# Designing a minibinder for a sarcosine oxidase gamma subunit family protein

The target is a sarcosine oxidase subunit gamma family protein from Sphingobium sp.

Target sequence: MADNCTLSPLGWRGLWDVTLASGPWRDADEAVLRQPADGRLVFAAAPHRRLVIARRDAPGPALDDLPARLVDVSDNWRVLEITGSGGRELLARGVEIDISPSALPIGGVCQTICAGVPVIVHALDDATIELFITASYAPWLAKWLAASLWVMTGRAG

Starting binder sequence: DDFSEILEKLMEIAREAKEKNPPGAEEFFERYEPRLDELFDAAFDGFDDEIDRRFDELFEEMDRAIDEEFA

Structure prediction before any mutation:
């Protein structure tokens, strides 16, 4: 299982932090963040805060009349796609919280520490994890994950 | 090559350096780390054939340096 995972950097993505001035997001208001319908994702990072993730070069969310603050946070994160059934086992070697399917189900997102580095973990599907890595540490964590994978597969070097 | 292959090549170079000169391998990789990190940053911005080629060129240089310094 562990030897069936690969690491791929995803191209620079558009990430926006959208924070309501007061109160939690409501479903009707949150629907605005999903436009345009280009496959973008909306994650509930907190009751007042949503993270919108889109493909590179996509427009940021339109807020219409919503009393929200929009911040482009794309430069704060880098994204590493981990594909294969061994991805959770690989990450479990470094994350400080339980990321088993019962604790982080498919579609789930959490913000945590991996090998000392702040990350966001998104369980996209049963074989795909999107790992958002603090930008200044992304090269280091990629190398750490590669070394960890090498150990997991019995190829320690 | 894809990004996983780049990572495997780096691990192979690391293994070779550690086998040939365990005390020297750490200093060797410290010397190359800034250039490796620059390429990793570029890969996260957009991994393509150009970035792949730049990794391969750096790896060839590192291999030659191991052969010359650790022989």
């Amino acid at each position: 299982m562990a030897d069936n995972c690969t690491l791929s950097p995803l191209g620079w993505r558009g990430l926006w932090d959208v924070t309501l001035a007061s109160g939690p997001w409501r479903d009707a208001d949150e629907a605005v963040l999903r436009q345009p319908a280009d496959g973008r994702l909306v994650f509930a990072a907190a009751p007042h805060r949503r993270l919108v993730i889109a493909r590179r070069d996509a427009p940021g969310p339109a807020l219409d009349d919503l009393p929200a603050r929009l911040v482009d946070v794309s430069d704060n994160w880098r994204v590493l796609e981990i594909t294969g059934s061994g991805g959770r086992e690989l990450l479990a070697r470094g994350v400080e919280i339980d990321i088993s399917p019962s604790a982080l189900p498919i579609g789930g997102v959490c913000q945590t520490i991996c090998a000392g580095v702040p990350v966001i973990v998104h369980a996209l599907d049963d074989a795909t994890i999107e790992l958002f890595i603090t930008a200044s540490y992304a090269p280091w964590l990629a190398k750490w994950l590669a070394a960890s994978l090498w150990v997991m597969t019995g190829r320690a070097g | 090559d894809d990004f996983s292959e780049i990572l495997e090549k780096l691990m192979e170079i690391a293994r070779e350096a550690k086998e040939k000169n365990p005390p020297g391998a750490e200093e060797f990789f410290e010397r190359y780390e800034p250039r490796l990190d620059e390429l990793f940053d570029a890969a996260f911005d957009g991994f393509d054939d150009e970035i792949d080629r730049r990794f391969d060129e750096l790896f060839e240089e590192m291999d030659r340096a191991i052969d010359e310094e650790f022989a």

Every structure and binding outcome here is a prediction drawn from a modeled interface, not a measurement.

## Along the target helix from P139 to W150

What is the predicted effect of the binder replacements E8→Q/F40→Y on binding? Strongly negative, so the start remains the parent sequence. In the parent, E8 on binder helix 1 forms a salt bridge with target R155, and F40 on helix 2 lies against target P139 and K143. The new design cannot be placed reliably on the target. Either the lost charge or the added hydroxyl could be responsible.

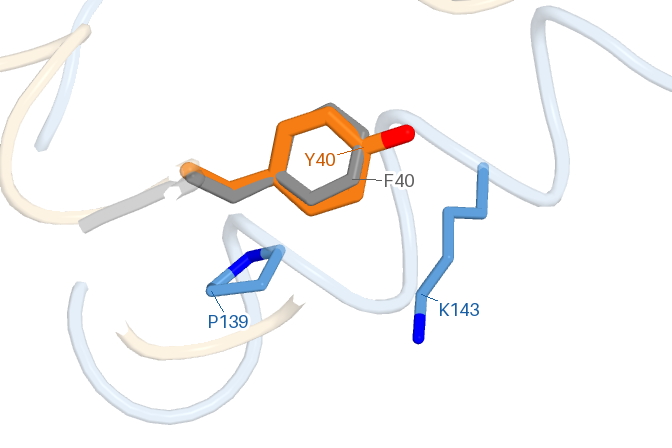
F40→Y is laid onto the parent's pose beside target P139 and K143, with the old side chain gray, the new one orange and the target residues blue. Dashes in these pictures mark polar contacts in a single prediction; the discussion ignores those that don't recur across predictions.

In which direction does D1→S/E12→K shift predicted affinity? Upward, and this design becomes the parent sequence. Binder position 1 has no lasting contact in either form, while position 12 in helix 1 rests on target W150 before and after. The contacts leave the gain unexplained, though both replacements make the binder less negative, which may matter.

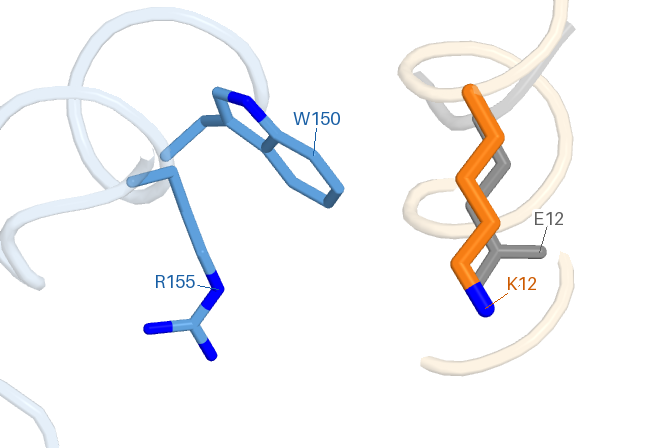
E12→K is shown with target W150 and R155.

A quick check on L7→I/R15→K/D37→N: gain, loss, or wash? A large predicted loss. In binder helix 1, I7 keeps target A146 but lets go of target L7, and K15 only grazes target R155, where R15 lay against target W150. In helix 2, N37 stays on target P139 but turns the salt bridge with target K143 into a hydrogen bond. Packing and charge pairing both seem to suffer, so no single replacement can be blamed.

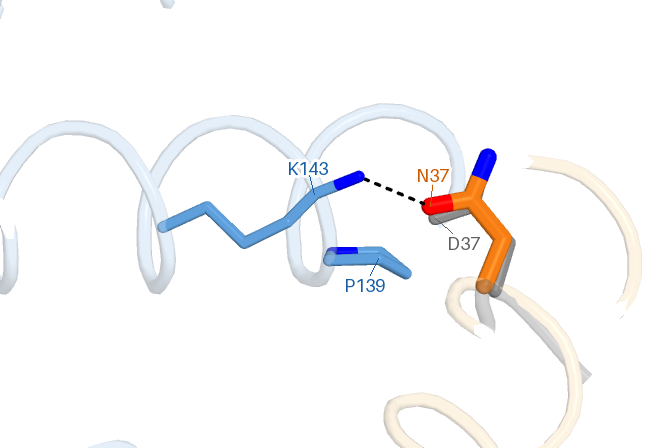
D37→N is shown with target P139 and K143.

If the parent sequence acquires R15→K/A43→V, which way does binding move? Downward, the prediction says. V43 in binder helix 2 fits against target P9, which alanine hardly reaches, but binder K15 merely brushes target W150, R155 and G157. Arginine's flat guanidinium group may suit a tryptophan ring better than lysine's tip does, although the valine could also carry a cost.

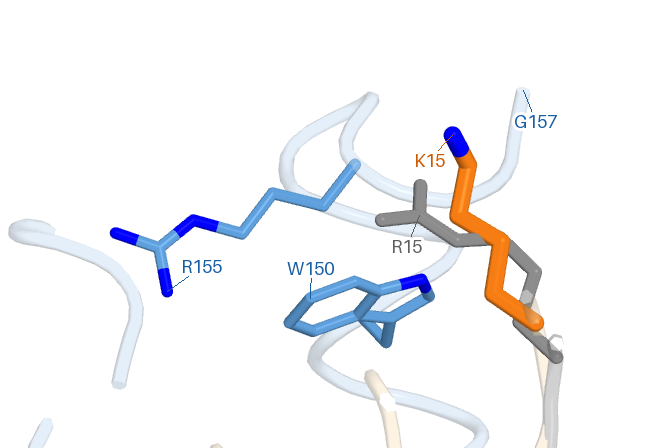
R15→K is shown with target W150, R155 and G157.

What is the expected effect of M11→Y/R15→M/D41→I? Negative. In binder helix 1, M11 spans target A146, A147 and W150, whereas the stiffer Y11 leaves A146 and reaches target A156. Binder M15 has no stable partner, and I41 in helix 2 skims target P139 just as aspartate does. The salt bridge from binder E33 to target K143 also disappears, suggesting a disturbance that spreads beyond the replaced residues.

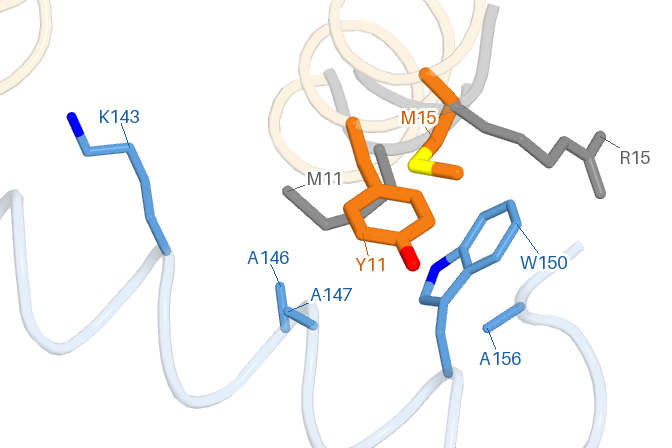
M11→Y/R15→M is shown with target K143, A146, A147, W150 and A156.

Which way does E16→A/D41→E shift predicted affinity? Neither way; it is likely about the same, and the parent sequence stays. Binder position 16 in helix 1 has no regular contact either way. The longer binder E41 settles against target P139, so an added contact need not bring a gain.

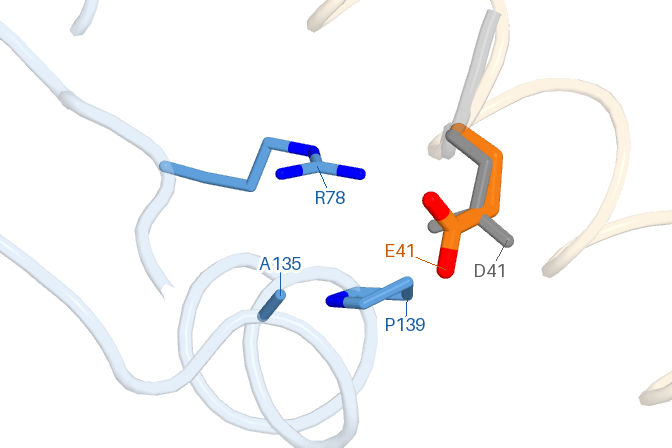
D41→E is shown with target R78, A135 and P139.

## The start of binder helix 1 and the end of helix 2

Is L7→V/E8→K a gain, a loss, or a wash? A large predicted loss. In the parent, binder L7 sits against target L7 and A146, and binder E8 now leans on target W150. The design yields no dependable arrangement of the two proteins. Valine may be too short to fill leucine's place, and lysine may be repelled by nearby target R155.

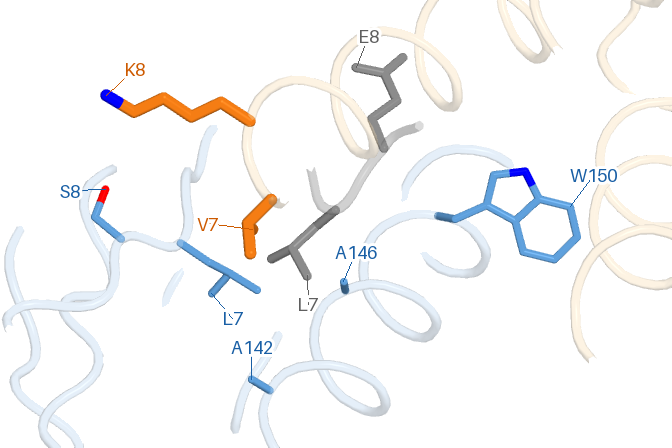
L7→V/E8→K is shown with target L7, A142, A146 and W150.

Suppose the parent sequence takes on E8→I/F44→M: where does predicted binding go? Far downward. F44 in binder helix 2 covers target P9, R78, V79, L80, A138 and A142, a patch where strands meet a helix. Methionine misses V79 and A142, perhaps because a thin chain cannot fill the space of a ring. Binder I8 meanwhile touches target M1 instead of W150, and the bridge from binder E33 to target K143 is lost, so the damage may have several sources.

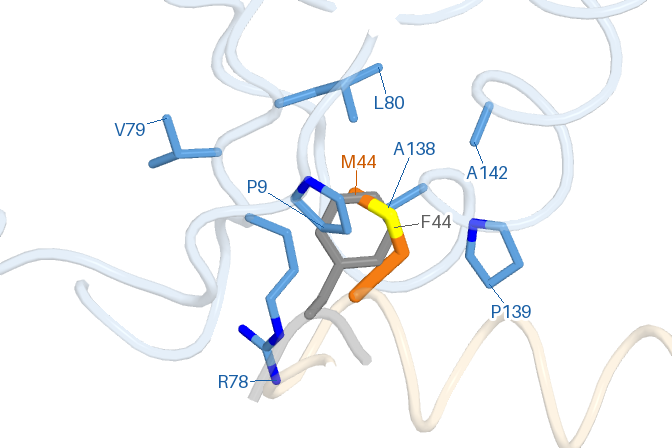
F44→M is shown with target P9, R78, V79, L80, A138 and A142.

What effect is L7→V/D45→G predicted to have on binding? A strongly negative one, with no trustworthy placement on the target. Valine shortens the binder side chain that reaches target L7 and A146. Glycine removes the acid that pairs binder D45 with target R78, and may also loosen the end of helix 2.

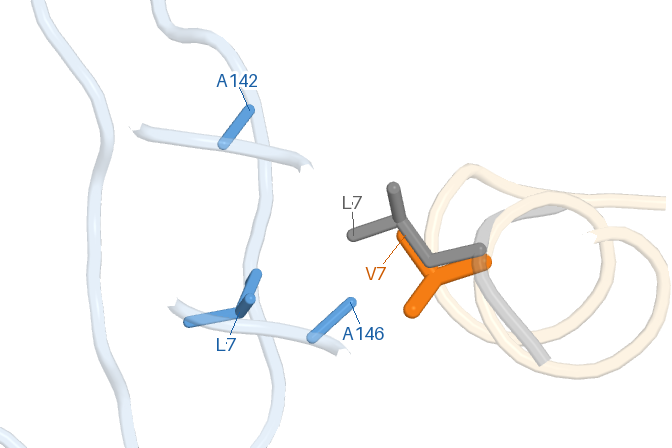
L7→V is laid onto the parent's pose beside target L7, A142 and A146.

Can you predict how F3→I/S4→W shifts affinity? Downward; computed affinity drops steeply, and the binding position becomes uncertain. Early in the parent's helix 1, F3 spreads over target L7, S8, P9 and L80, while S4 hydrogen-bonds to the backbone of target L7. Isoleucine offers less surface than phenylalanine, and tryptophan is probably too bulky for so close an approach to the strand.

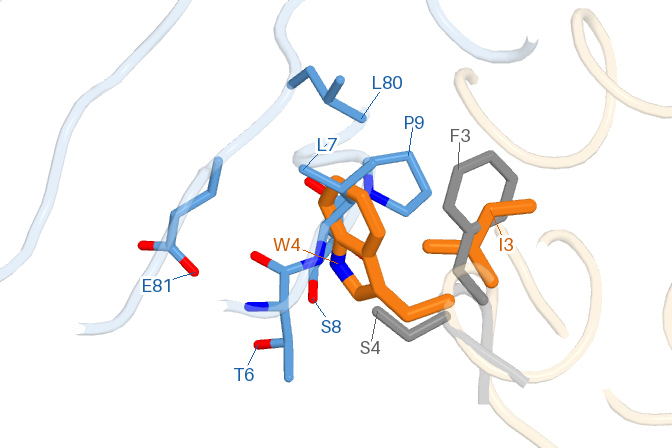
F3→I/S4→W is laid onto the parent's pose beside target T6, L7, S8, P9 and L80.

## Around target K143 and R78

Gain, loss, or wash for K12→E/D37→E/D41→S? A predicted loss. Binder E12 keeps target W150 and adds a salt bridge with target R155, while binder E37 keeps target P139 but loses its bridge with target K143. Binder S41, like the aspartate before it, scarcely meets P139. Side-chain length may matter as well as charge at position 37, though this design also undoes part of the earlier gain's pair of replacements.

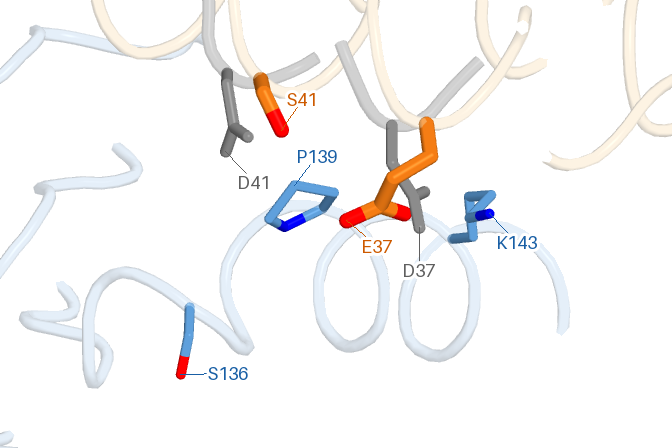
D37→E/D41→S is shown with target S136, P139 and K143.

If F3→Q/S4→F/D45→F enters the parent sequence, which way does binding move? Sharply downward in the prediction, which settles on no clear complex. The binder gives up the ring that covers target P9 and L80, the serine that bonds to the backbone of target L7, and the acid that pairs with target R78. Any of these could contribute.

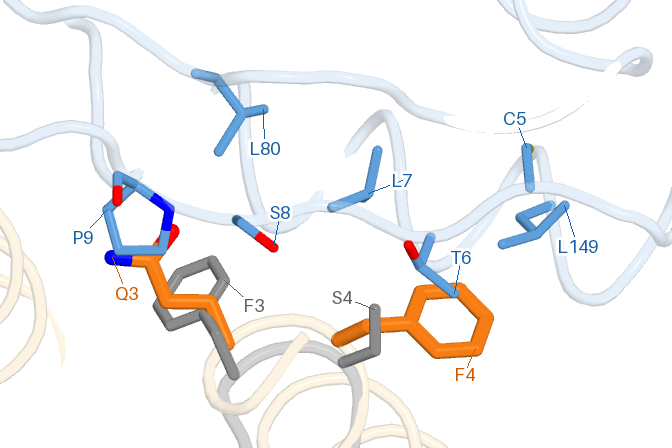
F3→Q/S4→F is laid onto the parent's pose beside target T6, L7, S8, P9 and L80.

What is the modeled effect of L10→D/F44→L/D45→H? Strongly negative, and the new contacts cannot be read with confidence. L10 in binder helix 1 lies along target K143. Aspartate has the opposite charge to that lysine but little nonpolar surface to offer its stem. The design also shrinks binder F44 and removes the acid facing target R78, so the causes stay entangled.

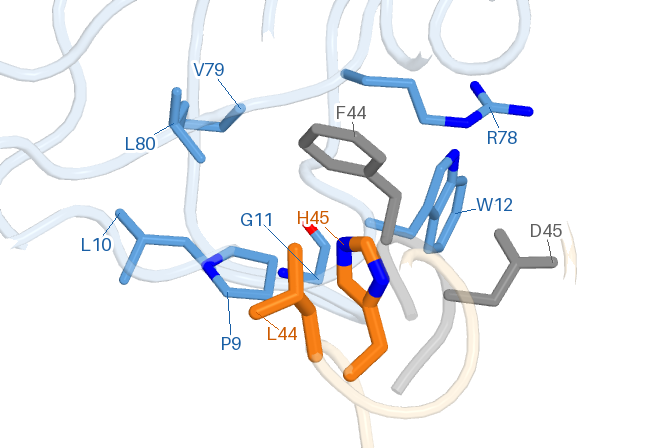
F44→L/D45→H is laid onto the parent's pose beside target P9, G11, R78, V79 and L80.

In which direction does L7→A/E8→V/F44→L send expected affinity? Far downward, again without a credible docking position. The parent's L7 meets target L7 and A146, its E8 meets target W150, and its F44 fills the patch around target L80. All the new side chains are shorter, which plausibly loosens the fit of both binder helices at once.

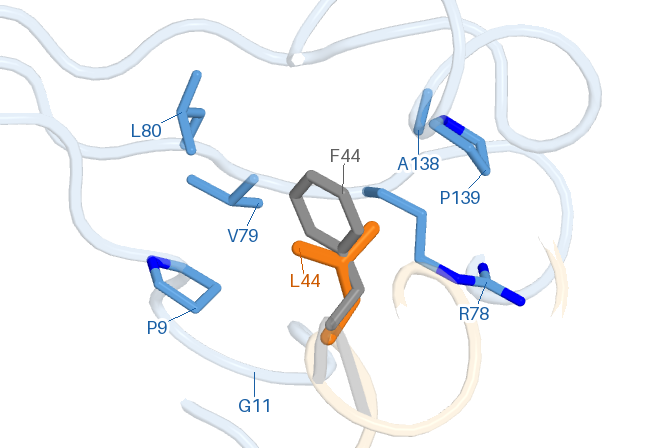
F44→L is laid onto the parent's pose beside target P9, R78, V79, L80 and A138.

## Target W150 and the strand residues

A quick check on E8→D/L10→Y: gain, loss, or wash? A predicted gain, and this design becomes the parent sequence. Binder D8 still rests on target W150, and adds a hydrogen bond to it and a salt bridge with target R155. Binder Y10 lies along target K143 as leucine did. Binder R15 also gains a hydrogen bond to the backbone of R155, though binder K12 comes close to that residue's like charge. The shorter acid may be better positioned, or the ring may cover the lysine more fully; this design cannot separate the two.

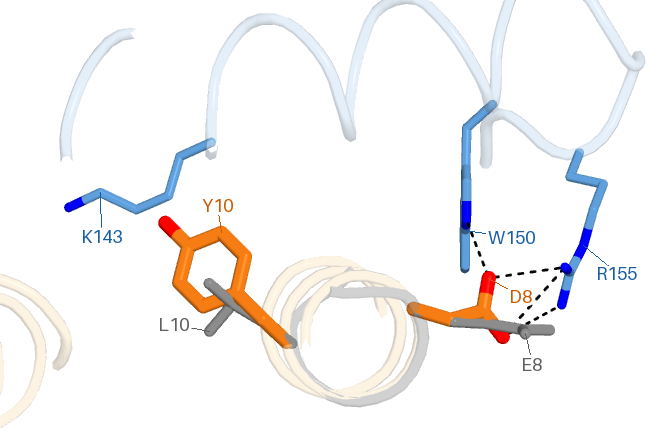
E8→D/L10→Y is shown with target K143, W150 and R155.

Should this parent sequence acquire S4→T/A71→G, where does predicted binding move? Probably nowhere, and the replacements are not kept. Threonine retains a small side chain with a hydroxyl, and the bond to the backbone of target L7 survives. The binder's terminal position 71 has no persistent contact in either form. Elsewhere, binder F44 picks up target I133 as binder F3 leaves target S8.

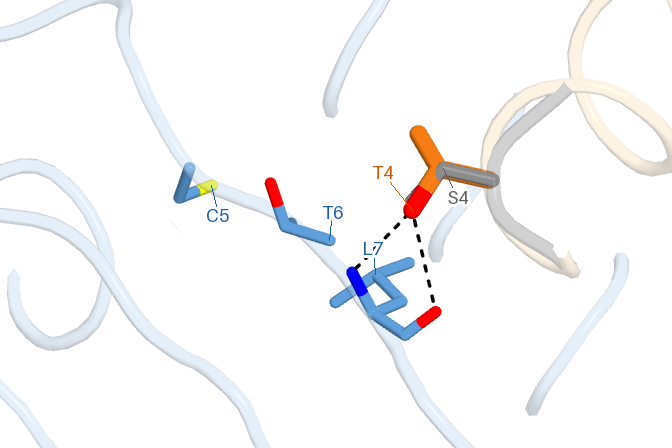
S4→T is shown with target C5, T6 and L7.

What is the predicted effect of F3→Y/R15→M/F44→M? Strongly negative, leaving the binder without a well-defined seat. Tyrosine brings a hydroxyl toward the largely nonpolar surface of target L7, P9 and L80. One methionine displaces the arginine that meets target W150 and the backbone of R155, and the other displaces the ring beside target A138 and A142. Each is a plausible cost.

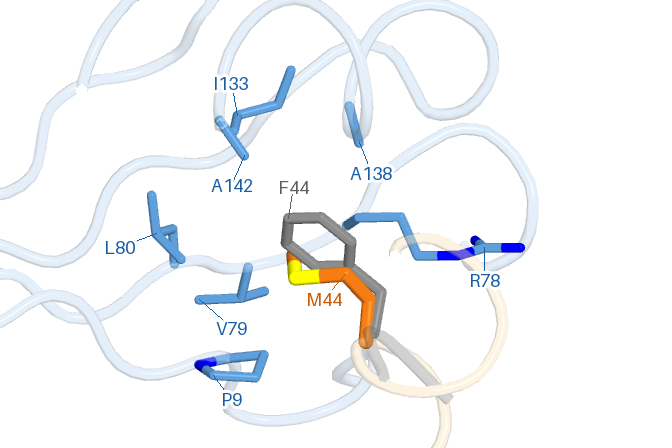
F44→M is laid onto the parent's pose beside target P9, R78, L80, I133, A138 and A142.

Which way does D8→L/N21→A/D45→E shift computed affinity? Upward, making this design the parent sequence. Binder L8 gives up the hydrogen bond and salt bridge of aspartate and nestles against target L149 and W150, so nonpolar packing may serve here in place of polar bonds. Binder E45 preserves the bridge with target R78, and loop position 21 still has no steady partner.

Other contacts adjust too: binder F40 gains target A142, binder F44 gains target I133 and binder F47 gains target P9, while binder F3 leaves target S8 and binder L7 leaves target L7. The credit belongs to the replacements as a set.

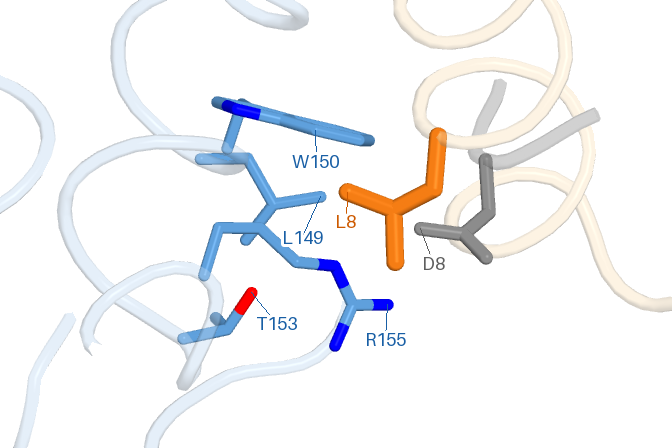
D8→L is shown with target L149, W150, T153 and R155.

Is R15→Q/F44→L a gain, a loss, or a wash? A large predicted loss, so the parent sequence stands. Binder Q15 loses hold of target W150, and the binder moves on the target: L44 lands on target W144 and V151, away from the patch F44 occupies, and binder F47 parts from target P9. Leucine may be too small to hold helix 2 in place, though the missing arginine may contribute.

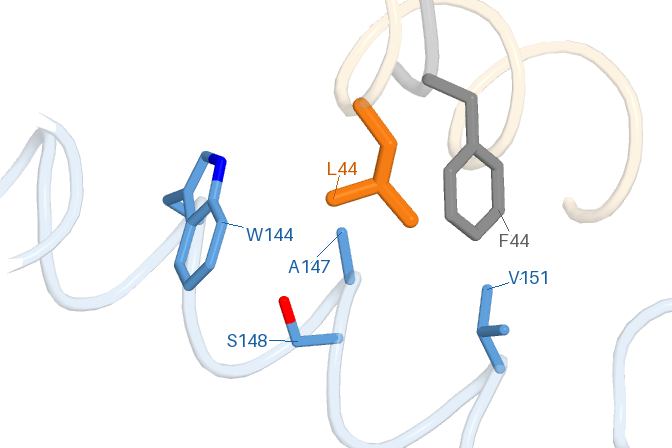
F44→L is shown with target W144, A147, S148 and V151, with the old binder laid onto the new pose.

## The interface as a whole

The best design comes from D8→L/N21→A/D45→E and is predicted to bind far better than the start, from which it differs by D1→S/E8→L/L10→Y/E12→K/N21→A/D45→E.

Final binder sequence: SDFSEILLKYMKIAREAKEKAPPGAEEFFERYEPRLDELFDAAFEGFDDEIDRRFDELFEEMDRAIDEEFA

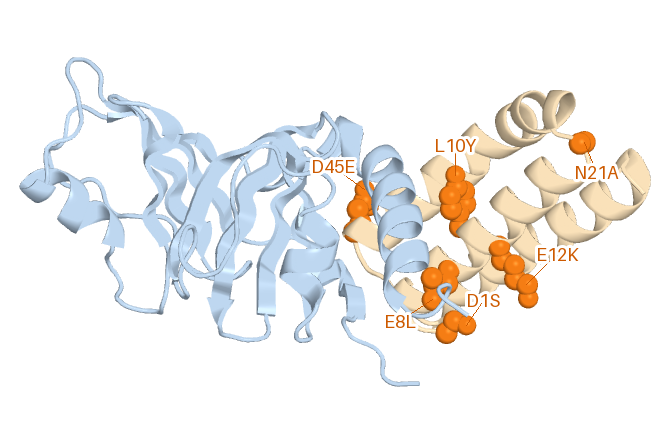
The whole final complex has the target in pale blue and the binder in pale orange, with side chains that differ from the start as orange spheres.

Against the target's strands, the predictions favor phenylalanines: binder F3 on target L7, P9 and L80, and binder F44 among target R78, L80, I133, A138 and A142, with binder F47 also reaching P9. Binder position 4 suits a small hydroxyl residue, serine or threonine, that can bond to the target backbone.

Along the target helix, they favor binder L7 and M11 over the small alanines around target A146, and binder R15 on target W150, with K12 alongside. Binder position 8 allows different solutions, since aspartate and then leucine each appear in an improved design. Target K143 is flanked by the rings of binder Y10 and F40 and paired with binder E33 and D37, while target R78 accepts either acid at binder position 45.

The predictions disfavor designs that replace binder F3, F44 or R15, shorten or β-branch L7, put a large ring at position 4, break the salt bridge of D37, or remove the acid at position 45. Each of these comes with other replacements, so the warnings rest on recurring patterns. Together they point toward well-filled nonpolar patches, bordered by acids that reach the target's positive charges.